# Shaping a minibinder against CheW

How can a small protein cover a surface that mixes greasy side chains with exposed backbone and charged arginines? It must bury the first without leaving the others short of polar partners. The target here is the chemotaxis protein CheW from a candidate division NC10 bacterium, and the binder has 67 residues. Every structure and outcome below is computed, and none is measured.

Target sequence: MSQTPGIASPVLAVLPETAPALRACLFALAGSRFAVDVRSAREVAVFDEITAMPRAPRHLVGVANLRGTVLPITDIRALLGLPEARSARSARTLVLRDGALVAAVVVDTVLGLEPFDEIEPADSPVAARVRCPRQFVAGWIAWAGEMLPLLDVPRVLAALRPTTRADEPAQGGPA

Starting binder: MKINDFWYSNPEKGILHGFVHIDENGKEFLFEVFYDEEKKKLKVRITVDKKIYEYYHGEEDKVADLL

Predicted structure:
């Protein structure tokens, strides 16, 4: 019994596709579309009870409880150069994380989770056609015939925290 | 260095989140968030001008009028 060369191994075929360079969560906000790396997105959460904080920074809508954890509910429209939102007692949010920093970012809707093979550099010429402050763009991805900004989540979350004004040497002389 | 919009927690004092905000006039606000187990509600404490204001979820407008 020597006819084994013609018998194919029962080994399963390996996956034919290349692994994507990026998996991204896509969302809409104020008529524009954006992406974040899924590794920086924890979940989509809807909050029915947001506790506002009078005199807090404008980007801070308030705080809410997510399964026993209190999160800041934040509006990044101004950060991204978008029109202001209406006041709301509930919000659909995308919970973003960078290390210990966690914030729920208000979105209009989540468009989906998509793989991408290529990411254009943040300084690509395509940037001139889409308004998003360059400091918050990690790259660009093609989706549905348009180029979307891939947000730099660490920089977005840092801008929602207080390290910039009190600690910045660029303010000159004050303490 | 000044603390501005800095998130922190202090479990010994029941503070789930806290931060300082210095507004455009240089006025310092300390915000602290608690969970009240008896009421099953978030409670917020605002400290400004050496005064303390506390409110539960749903009472924001009352404190806003005082600030």
């Amino acid at each position: 019994m020597s006819q084994t060369p013609g018998i194919a191994s029962p080994v399963l075929a390996v996956l034919p596709e290349t692994a994507p360079a990026l998996r991204a969560c896509l969302f809409a906000l104020a008529g524009s579309r954006f992406a974040v790396d899924v590794r920086s997105a924890r979940e989509v959460a809807v909050f029915d009870e947001i506790t506002a904080m009078p005199r807090a920074p404008r980007h801070l809508v308030g705080v809410a409880n997510l399964r026993g954890t209190v999160l800041p509910i934040t509006d990044i429209r101004a950060l991204l150069g978008l029109p202001e939102a209406r006041s709301a007692r509930s919000a659909r949010t995308l919970v973003l994380r960078d290390g210990a920093l966690v914030a729920a970012v208000v979105v209009d809707t989540v468009l989906g989770l998509e793989p991408f093979d290529e990411i254009e550099p943040a300084d690509s010429p395509v940037a001139a056609r889409v308004r998003c402050p360059r400091q918050f763009v990690a790259g660009w991805i093609a989706w549905a015939g348009e180029m979307l900004p891939l947000l730099d989540v660490p920089r977005v979350l840092a801008a929602l925290r207080p390290t910039t004004r009190a600690d910045e040497p660029a303010q000159g002389g004050p303490a | 260095m000044k603390i501005n919009d800095f998130w922190y927690s202090n479990p010994e004092k029941g503070i789930l989140h806290g931060f300082v905000h210095i507004d455009e006039n240089g006025k310092e606000f300390l915000f602290e968030v608690f969970y009240d187990e008896e009421k099953k509600k978030l409670k917020v404490r605002i400290t400004v001008d050496k005064k303390i204001y506390e409110y539960y979820h749903g009472e924001e407008d009352k404190v806003a009028d005082l600030l």

Each step mutates the incumbent, the best design so far. Mutations are always in the binder, and three-letter residue names belong to the target unless marked otherwise.

## Step 1

Loop phenylalanine 6 rests against Arg161. What happens to binding when the binder carries phenylalanine 6 to methionine?

Binding probably improves, and this variant becomes the incumbent. The methionine contacts Pro72, Ala103 and Leu160, so a flexible chain may reach this nonpolar patch more easily than the ring does.

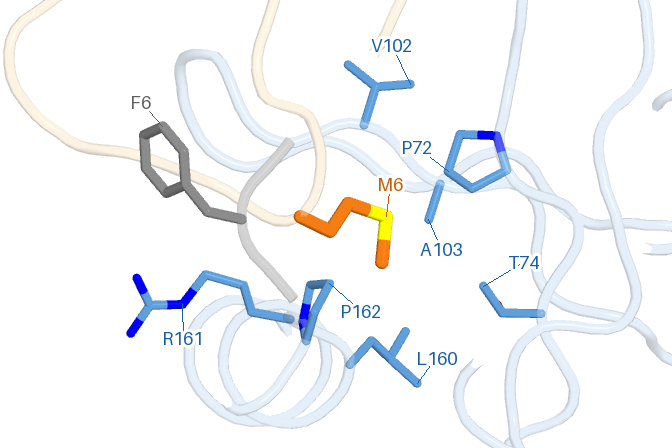
Phenylalanine 6 (gray) to methionine (orange), with target residues in blue, including Pro72, Ala103, Leu160 and Arg161. These views use one predicted model apiece and draw its polar contacts as dashes; only those that persist from model to model count as bonds in the text.

## Step 2

Loop aspartate 5 lies against Leu101. Can you tell me whether binding gets worse or better with aspartate 5 to glycine?

Worse, most likely, so the incumbent stays. Glycine only grazes Arg161 and Pro162, the binder shifts, and binder Trp7 leaves Pro72. Glycine's freedom may loosen the loop.

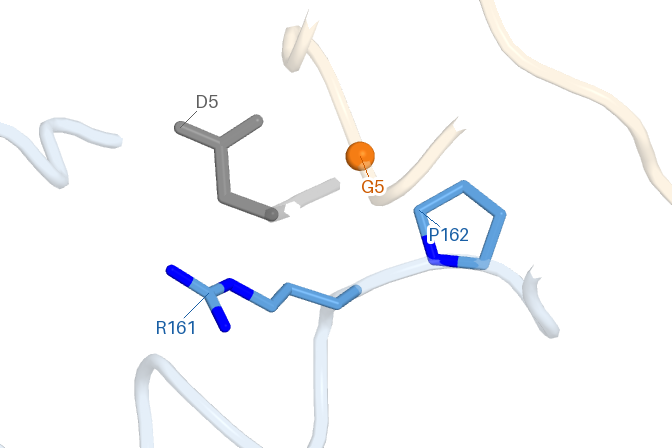
Aspartate 5 to glycine, near Arg161 and Pro162.

## Step 3

Aspartate 23 brushes Arg55, helical glutamate 60 hydrogen-bonds to the Ala52 backbone, and terminal leucine 67 lies on Arg55, bonding to it through its own backbone. Should aspartate 23 to glutamine, glutamate 60 to valine and leucine 67 to tyrosine together keep, gain or lose binding?

They are likely to lose a great deal, and are dropped. No reliable complex emerges, so contacts cannot explain the result or single out a mutation.

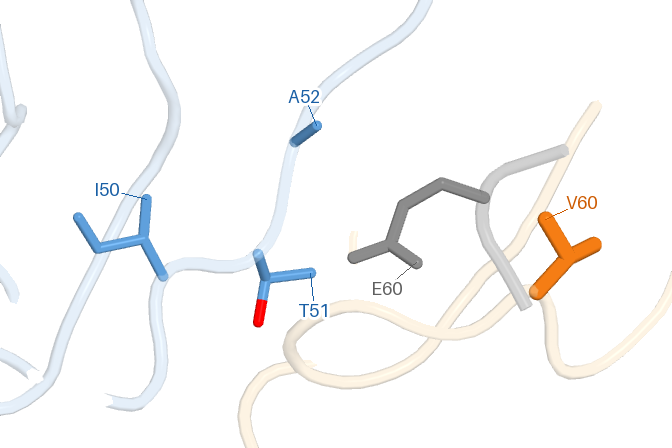
Glutamate 60 to valine, overlaid on the earlier pose beside Ile50, Thr51 and Ala52.

## Step 4

Leucine 16, in the first strand, touches Val70. What does leucine 16 to phenylalanine do to binding?

Binding probably stays level, and the incumbent stands. The binder shifts and the ring finds no lasting contact, suggesting that this touch on Val70 matters little.

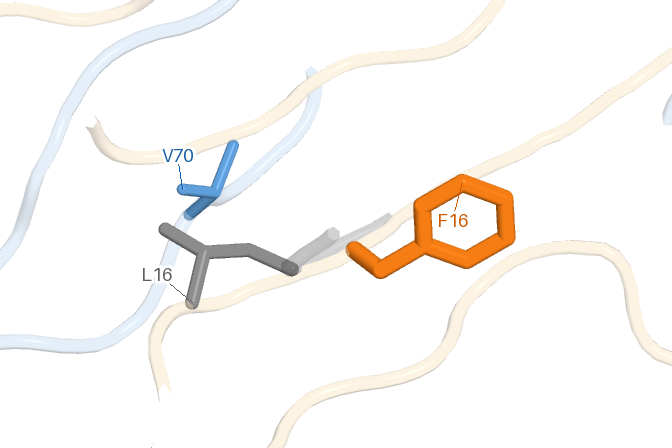
Leucine 16 to phenylalanine, near Val70.

## Step 5

Methionine 6 contacts Pro72, Ala103 and Leu160. In the sheet, histidine 17 touches Val70 and bonds to its backbone, while phenylalanine 31 covers Met53 and Ala56. Is binding worse or better with methionine 6 to tryptophan, histidine 17 to phenylalanine and phenylalanine 31 to tyrosine?

Better, most likely, and all three carry forward. In a shifted pose, binder Phe17 trades the hydrogen bond for packing across Val63, Val70 and Pro72. Binder Tyr31 keeps the old contacts and adds hydrogen bonds to the backbone of Pro54, Arg55 and Ala56. The tryptophan has no stable partner, though binder Asn4 reaches Leu101. The hydroxyl looks useful, but the credit cannot be divided.

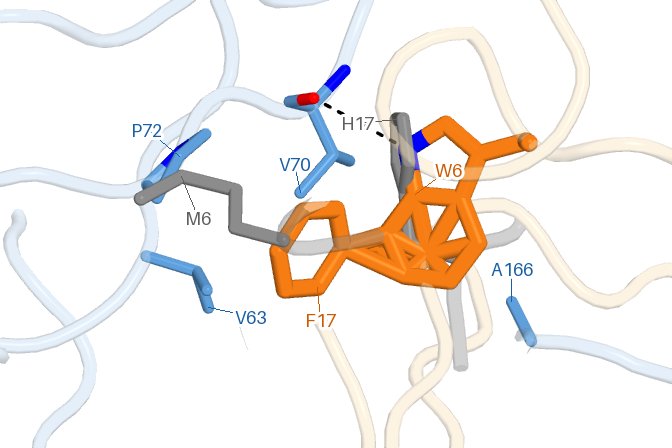
Methionine 6 to tryptophan and histidine 17 to phenylalanine, with Val63, Val70 and Pro72.

## Step 6

Leucine 42, in the third strand, touches Ala64. Glutamate 60 meets Thr51 and bonds to Ala52, and leucine 67 holds Arg55. Are leucine 42 to tyrosine, glutamate 60 to valine and leucine 67 to lysine expected to keep, gain or lose binding?

They are likely to lose heavily, leaving the incumbent in place. Tyrosine reaches Asn65 and Val70, but the binder moves and its Val33 leaves Val63. Valine meets Pro54 and cannot bond to Ala52, while lysine hardly reaches Arg55, perhaps repelled by it. Any of these could contribute.

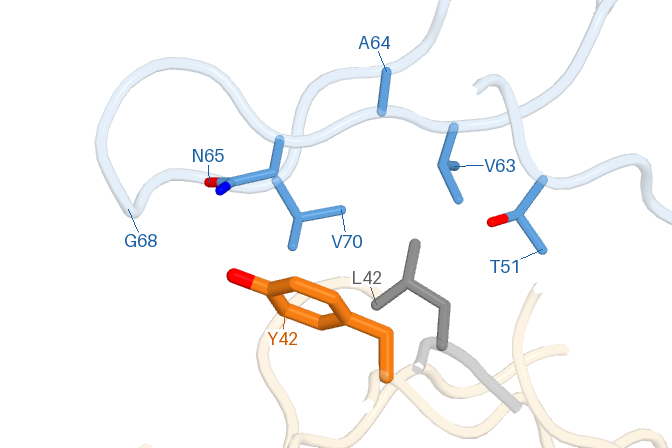
Leucine 42 to tyrosine, among Val63, Ala64, Asn65 and Val70.

## Step 7

In the sheet, phenylalanine 19 contacts Met53, Leu60 and Pro162, valine 33 contacts Val63 and Val70, and glutamate 28 has no regular partner. What happens with phenylalanine 19 to valine, glutamate 28 to methionine and valine 33 to phenylalanine?

Binding probably deteriorates sharply, and the set is discarded. Binder Val19 misses Pro162, binder Phe33 exchanges Val70 for Met53, and the methionine stays free. Moving bulk across the sheet may spoil the fit: the pose shifts, and binder Tyr31 loses its bond to Arg55.

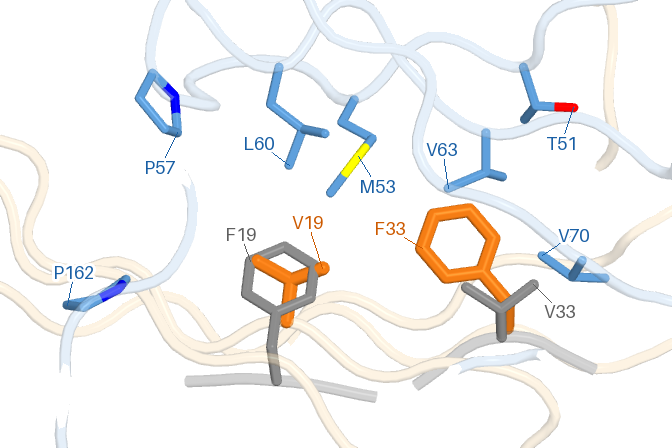
Phenylalanine 19 to valine and valine 33 to phenylalanine, with Met53, Leu60, Val63 and Pro162.

## Step 8

Phenylalanine 17 spans Val63, Val70 and Pro72, glutamate 60 bonds to Ala52, and helical alanine 64 touches Pro54. Does binding get worse or better with phenylalanine 17 to tyrosine, glutamate 60 to aspartate and alanine 64 to glutamine?

Worse, most likely, so none is kept. Tyrosine and glutamine retain the old partners in a shifted pose. Aspartate touches Ala52 and Pro54 without the hydrogen bond, possibly because it is too short, though its effect is not isolated.

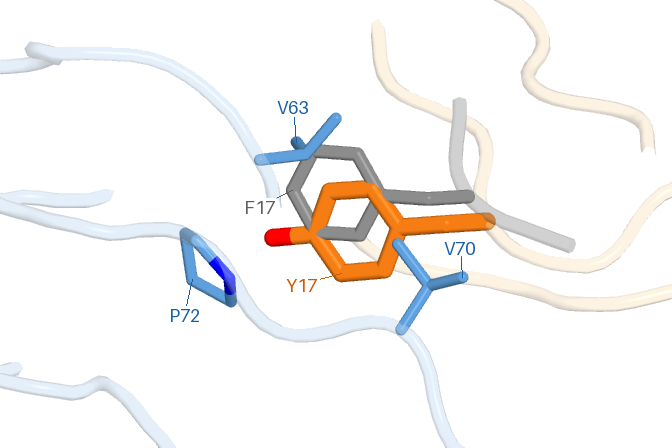
Phenylalanine 17 to tyrosine, with Val63, Val70 and Pro72.

## Step 9

Loop tyrosine 8 has no stable contact, leucine 42 touches Ala64, and glutamate 60 bonds to Ala52. Should tyrosine 8 to phenylalanine, leucine 42 to phenylalanine and glutamate 60 to lysine keep, gain or lose binding?

They are likely to lose it, and the incumbent remains. Binder Phe8 stays free, binder Phe42 moves to Asn65 and Val70, and lysine touches Ala52 and Pro54 without bonding. The pose shifts too, so the ring at 42 and the missing bond are both suspects.

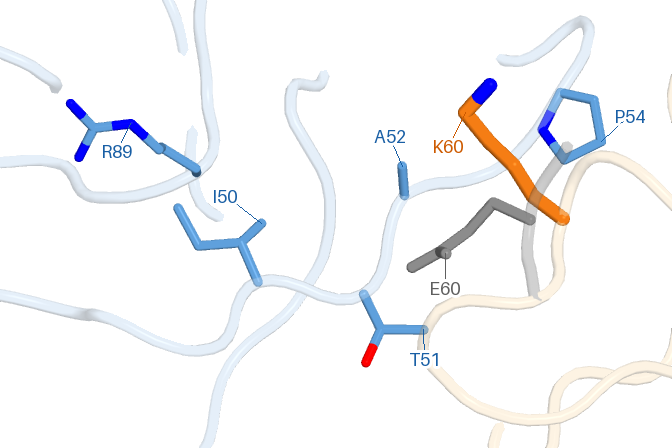
Glutamate 60 to lysine, near Thr51, Ala52 and Pro54.

## Step 10

Phenylalanine 17 still covers Val63, Val70 and Pro72. How does binding respond to phenylalanine 17 to leucine?

It probably stays level, and phenylalanine is retained. The binder shifts and leucine touches only Val70, so the ring's wider reach seems dispensable.

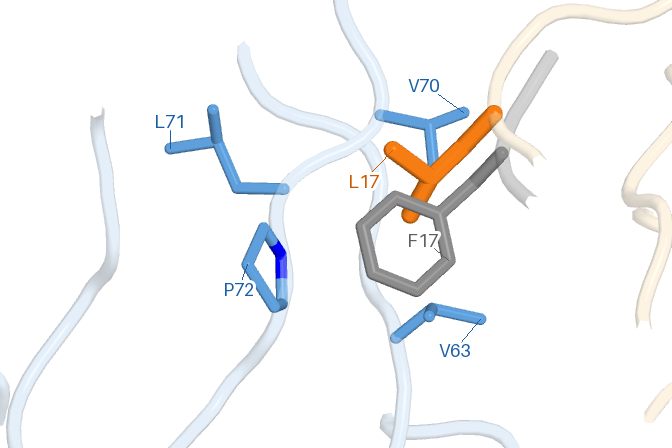
Phenylalanine 17 to leucine, beside Val63, Val70 and Pro72.

## Step 11

Loop tryptophan 7 has no lasting target contact in the incumbent. Can you tell me whether binding gets worse or better with tryptophan 7 to tyrosine?

Better, most likely, making this the new incumbent. Tyrosine lies against Pro72 and Leu101 and hydrogen-bonds to the Val102 backbone, while binder Trp6 gains Pro72 and Thr74. The smaller ring may let both aromatics settle.

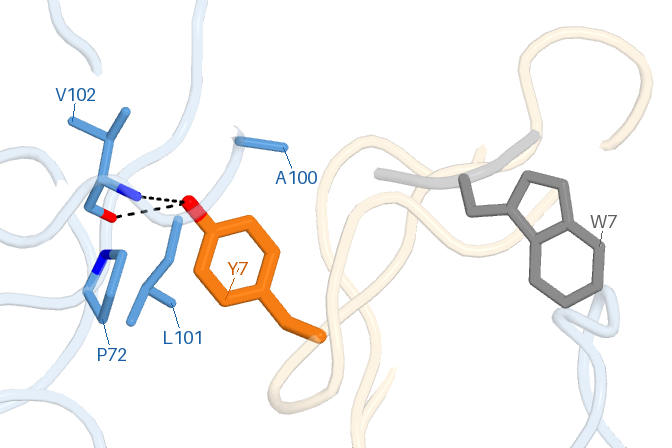
Tryptophan 7 to tyrosine, with Pro72, Leu101 and Val102.

## Step 12

Loop asparagine 4 touches Leu101, loop lysine 13 has no steady partner, and tyrosine 31 bonds to the backbone from Pro54 to Ala56. Are asparagine 4 to aspartate, lysine 13 to serine and tyrosine 31 to tryptophan expected to keep, gain or lose binding?

They are likely to lose it, and are set aside. Aspartate only skims Ala100, serine stays free, and binder Trp6 leaves Thr74 and Leu160. Binder Trp31 covers Met53, Pro54 and Ala56 without hydrogen bonds, a plausible but unproven cause.

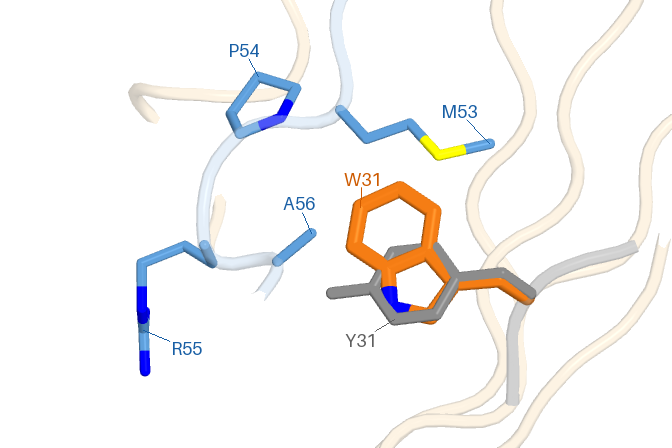
Tyrosine 31 to tryptophan, beside Met53, Pro54, Arg55 and Ala56.

## Step 13

Leucine 42 now contacts Ala64 and Val70. What happens when the binder carries leucine 42 to tryptophan alone?

Binding probably deteriorates greatly, so leucine stays. Like the earlier rings here, tryptophan meets Asn65 and Val70 but not Ala64. Binder Val33 also loses Val63, suggesting too little room for an aromatic.

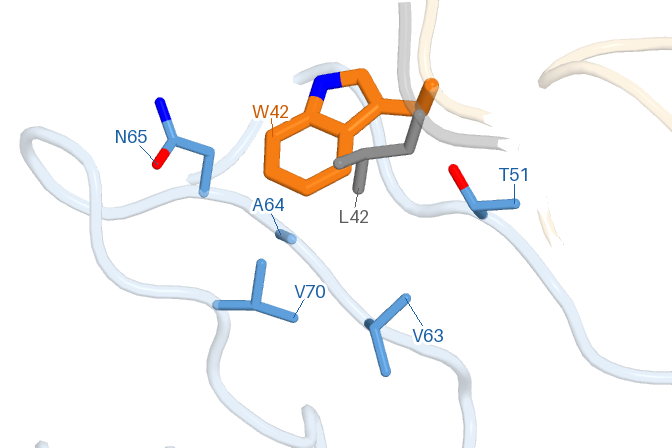
Leucine 42 to tryptophan, among Val63, Ala64, Asn65 and Val70.

## Step 14

Phenylalanine 29, in the second strand, lies against Arg55. Is binding worse or better with phenylalanine 29 to tyrosine?

Most likely neither, and the incumbent holds. Either ring can rest on the arginine, and the hydroxyl makes no new bond to the target.

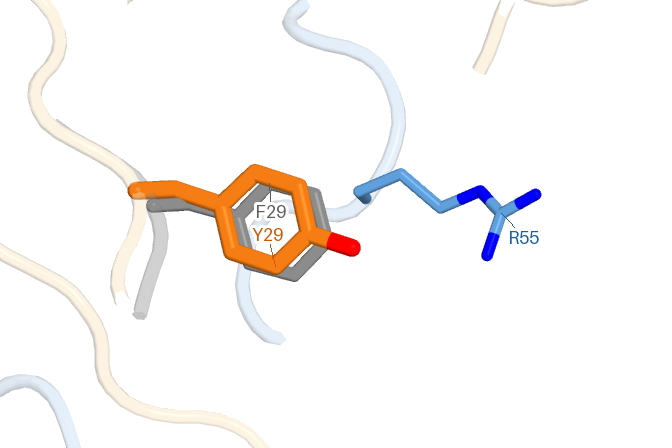
Phenylalanine 29 to tyrosine, beside Arg55.

## Step 15

Loop lysine 13 makes no consistent target contact. Should lysine 13 to glutamate keep, gain or lose binding?

It is likely to keep it, and is not adopted. Glutamate also finds no partner, which may explain why reversing the charge matters little. Binder Asn4 gains a bond to the Ala100 backbone without evident benefit.

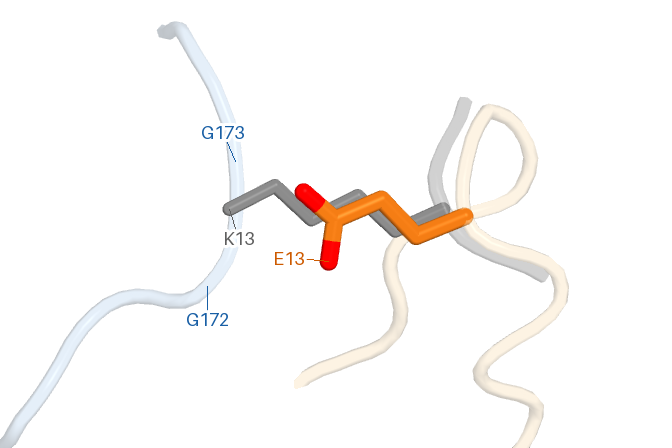
Lysine 13 to glutamate, with Gly172 and Gly173.

## The final design and what CheW asks of a binder

The best design comes from step 11, and is predicted to bind far better than the start, with a confidently modelled interface. It carries phenylalanine 6 to tryptophan, tryptophan 7 to tyrosine, histidine 17 to phenylalanine and phenylalanine 31 to tyrosine.

Final binder: MKINDWYYSNPEKGILFGFVHIDENGKEFLYEVFYDEEKKKLKVRITVDKKIYEYYHGEEDKVADLL

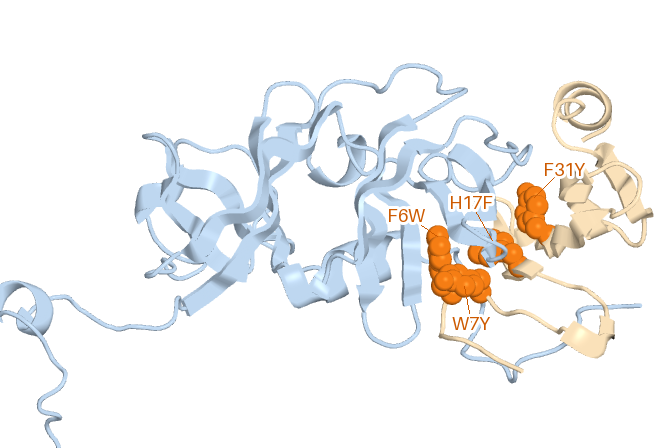
The final complex, with the target pale blue, the binder pale orange and mutated side chains as orange spheres.

The predictions favor rings that pack while also bonding to target backbone: binder Tyr7 at Val102, binder Tyr31 at Pro54 to Ala56 and, in the final model, binder Trp6 at Leu160. Only the tyrosine at 7 is tested alone.

They also favor a nonpolar sheet face over Met53, Leu60, Val63 and Val70, with phenylalanine or leucine at binder position 17 and leucine at 42. Arg55 accepts phenylalanine or tyrosine at 29. Binder Phe19, Val33, Asp23, Glu60 and Leu67 seem worth keeping, though they are changed only in combinations.

The mutations to avoid, by these predictions, are an aromatic at binder position 42, glycine at 5, and probably any that sacrifice the backbone hydrogen bonds made from 31 and 60.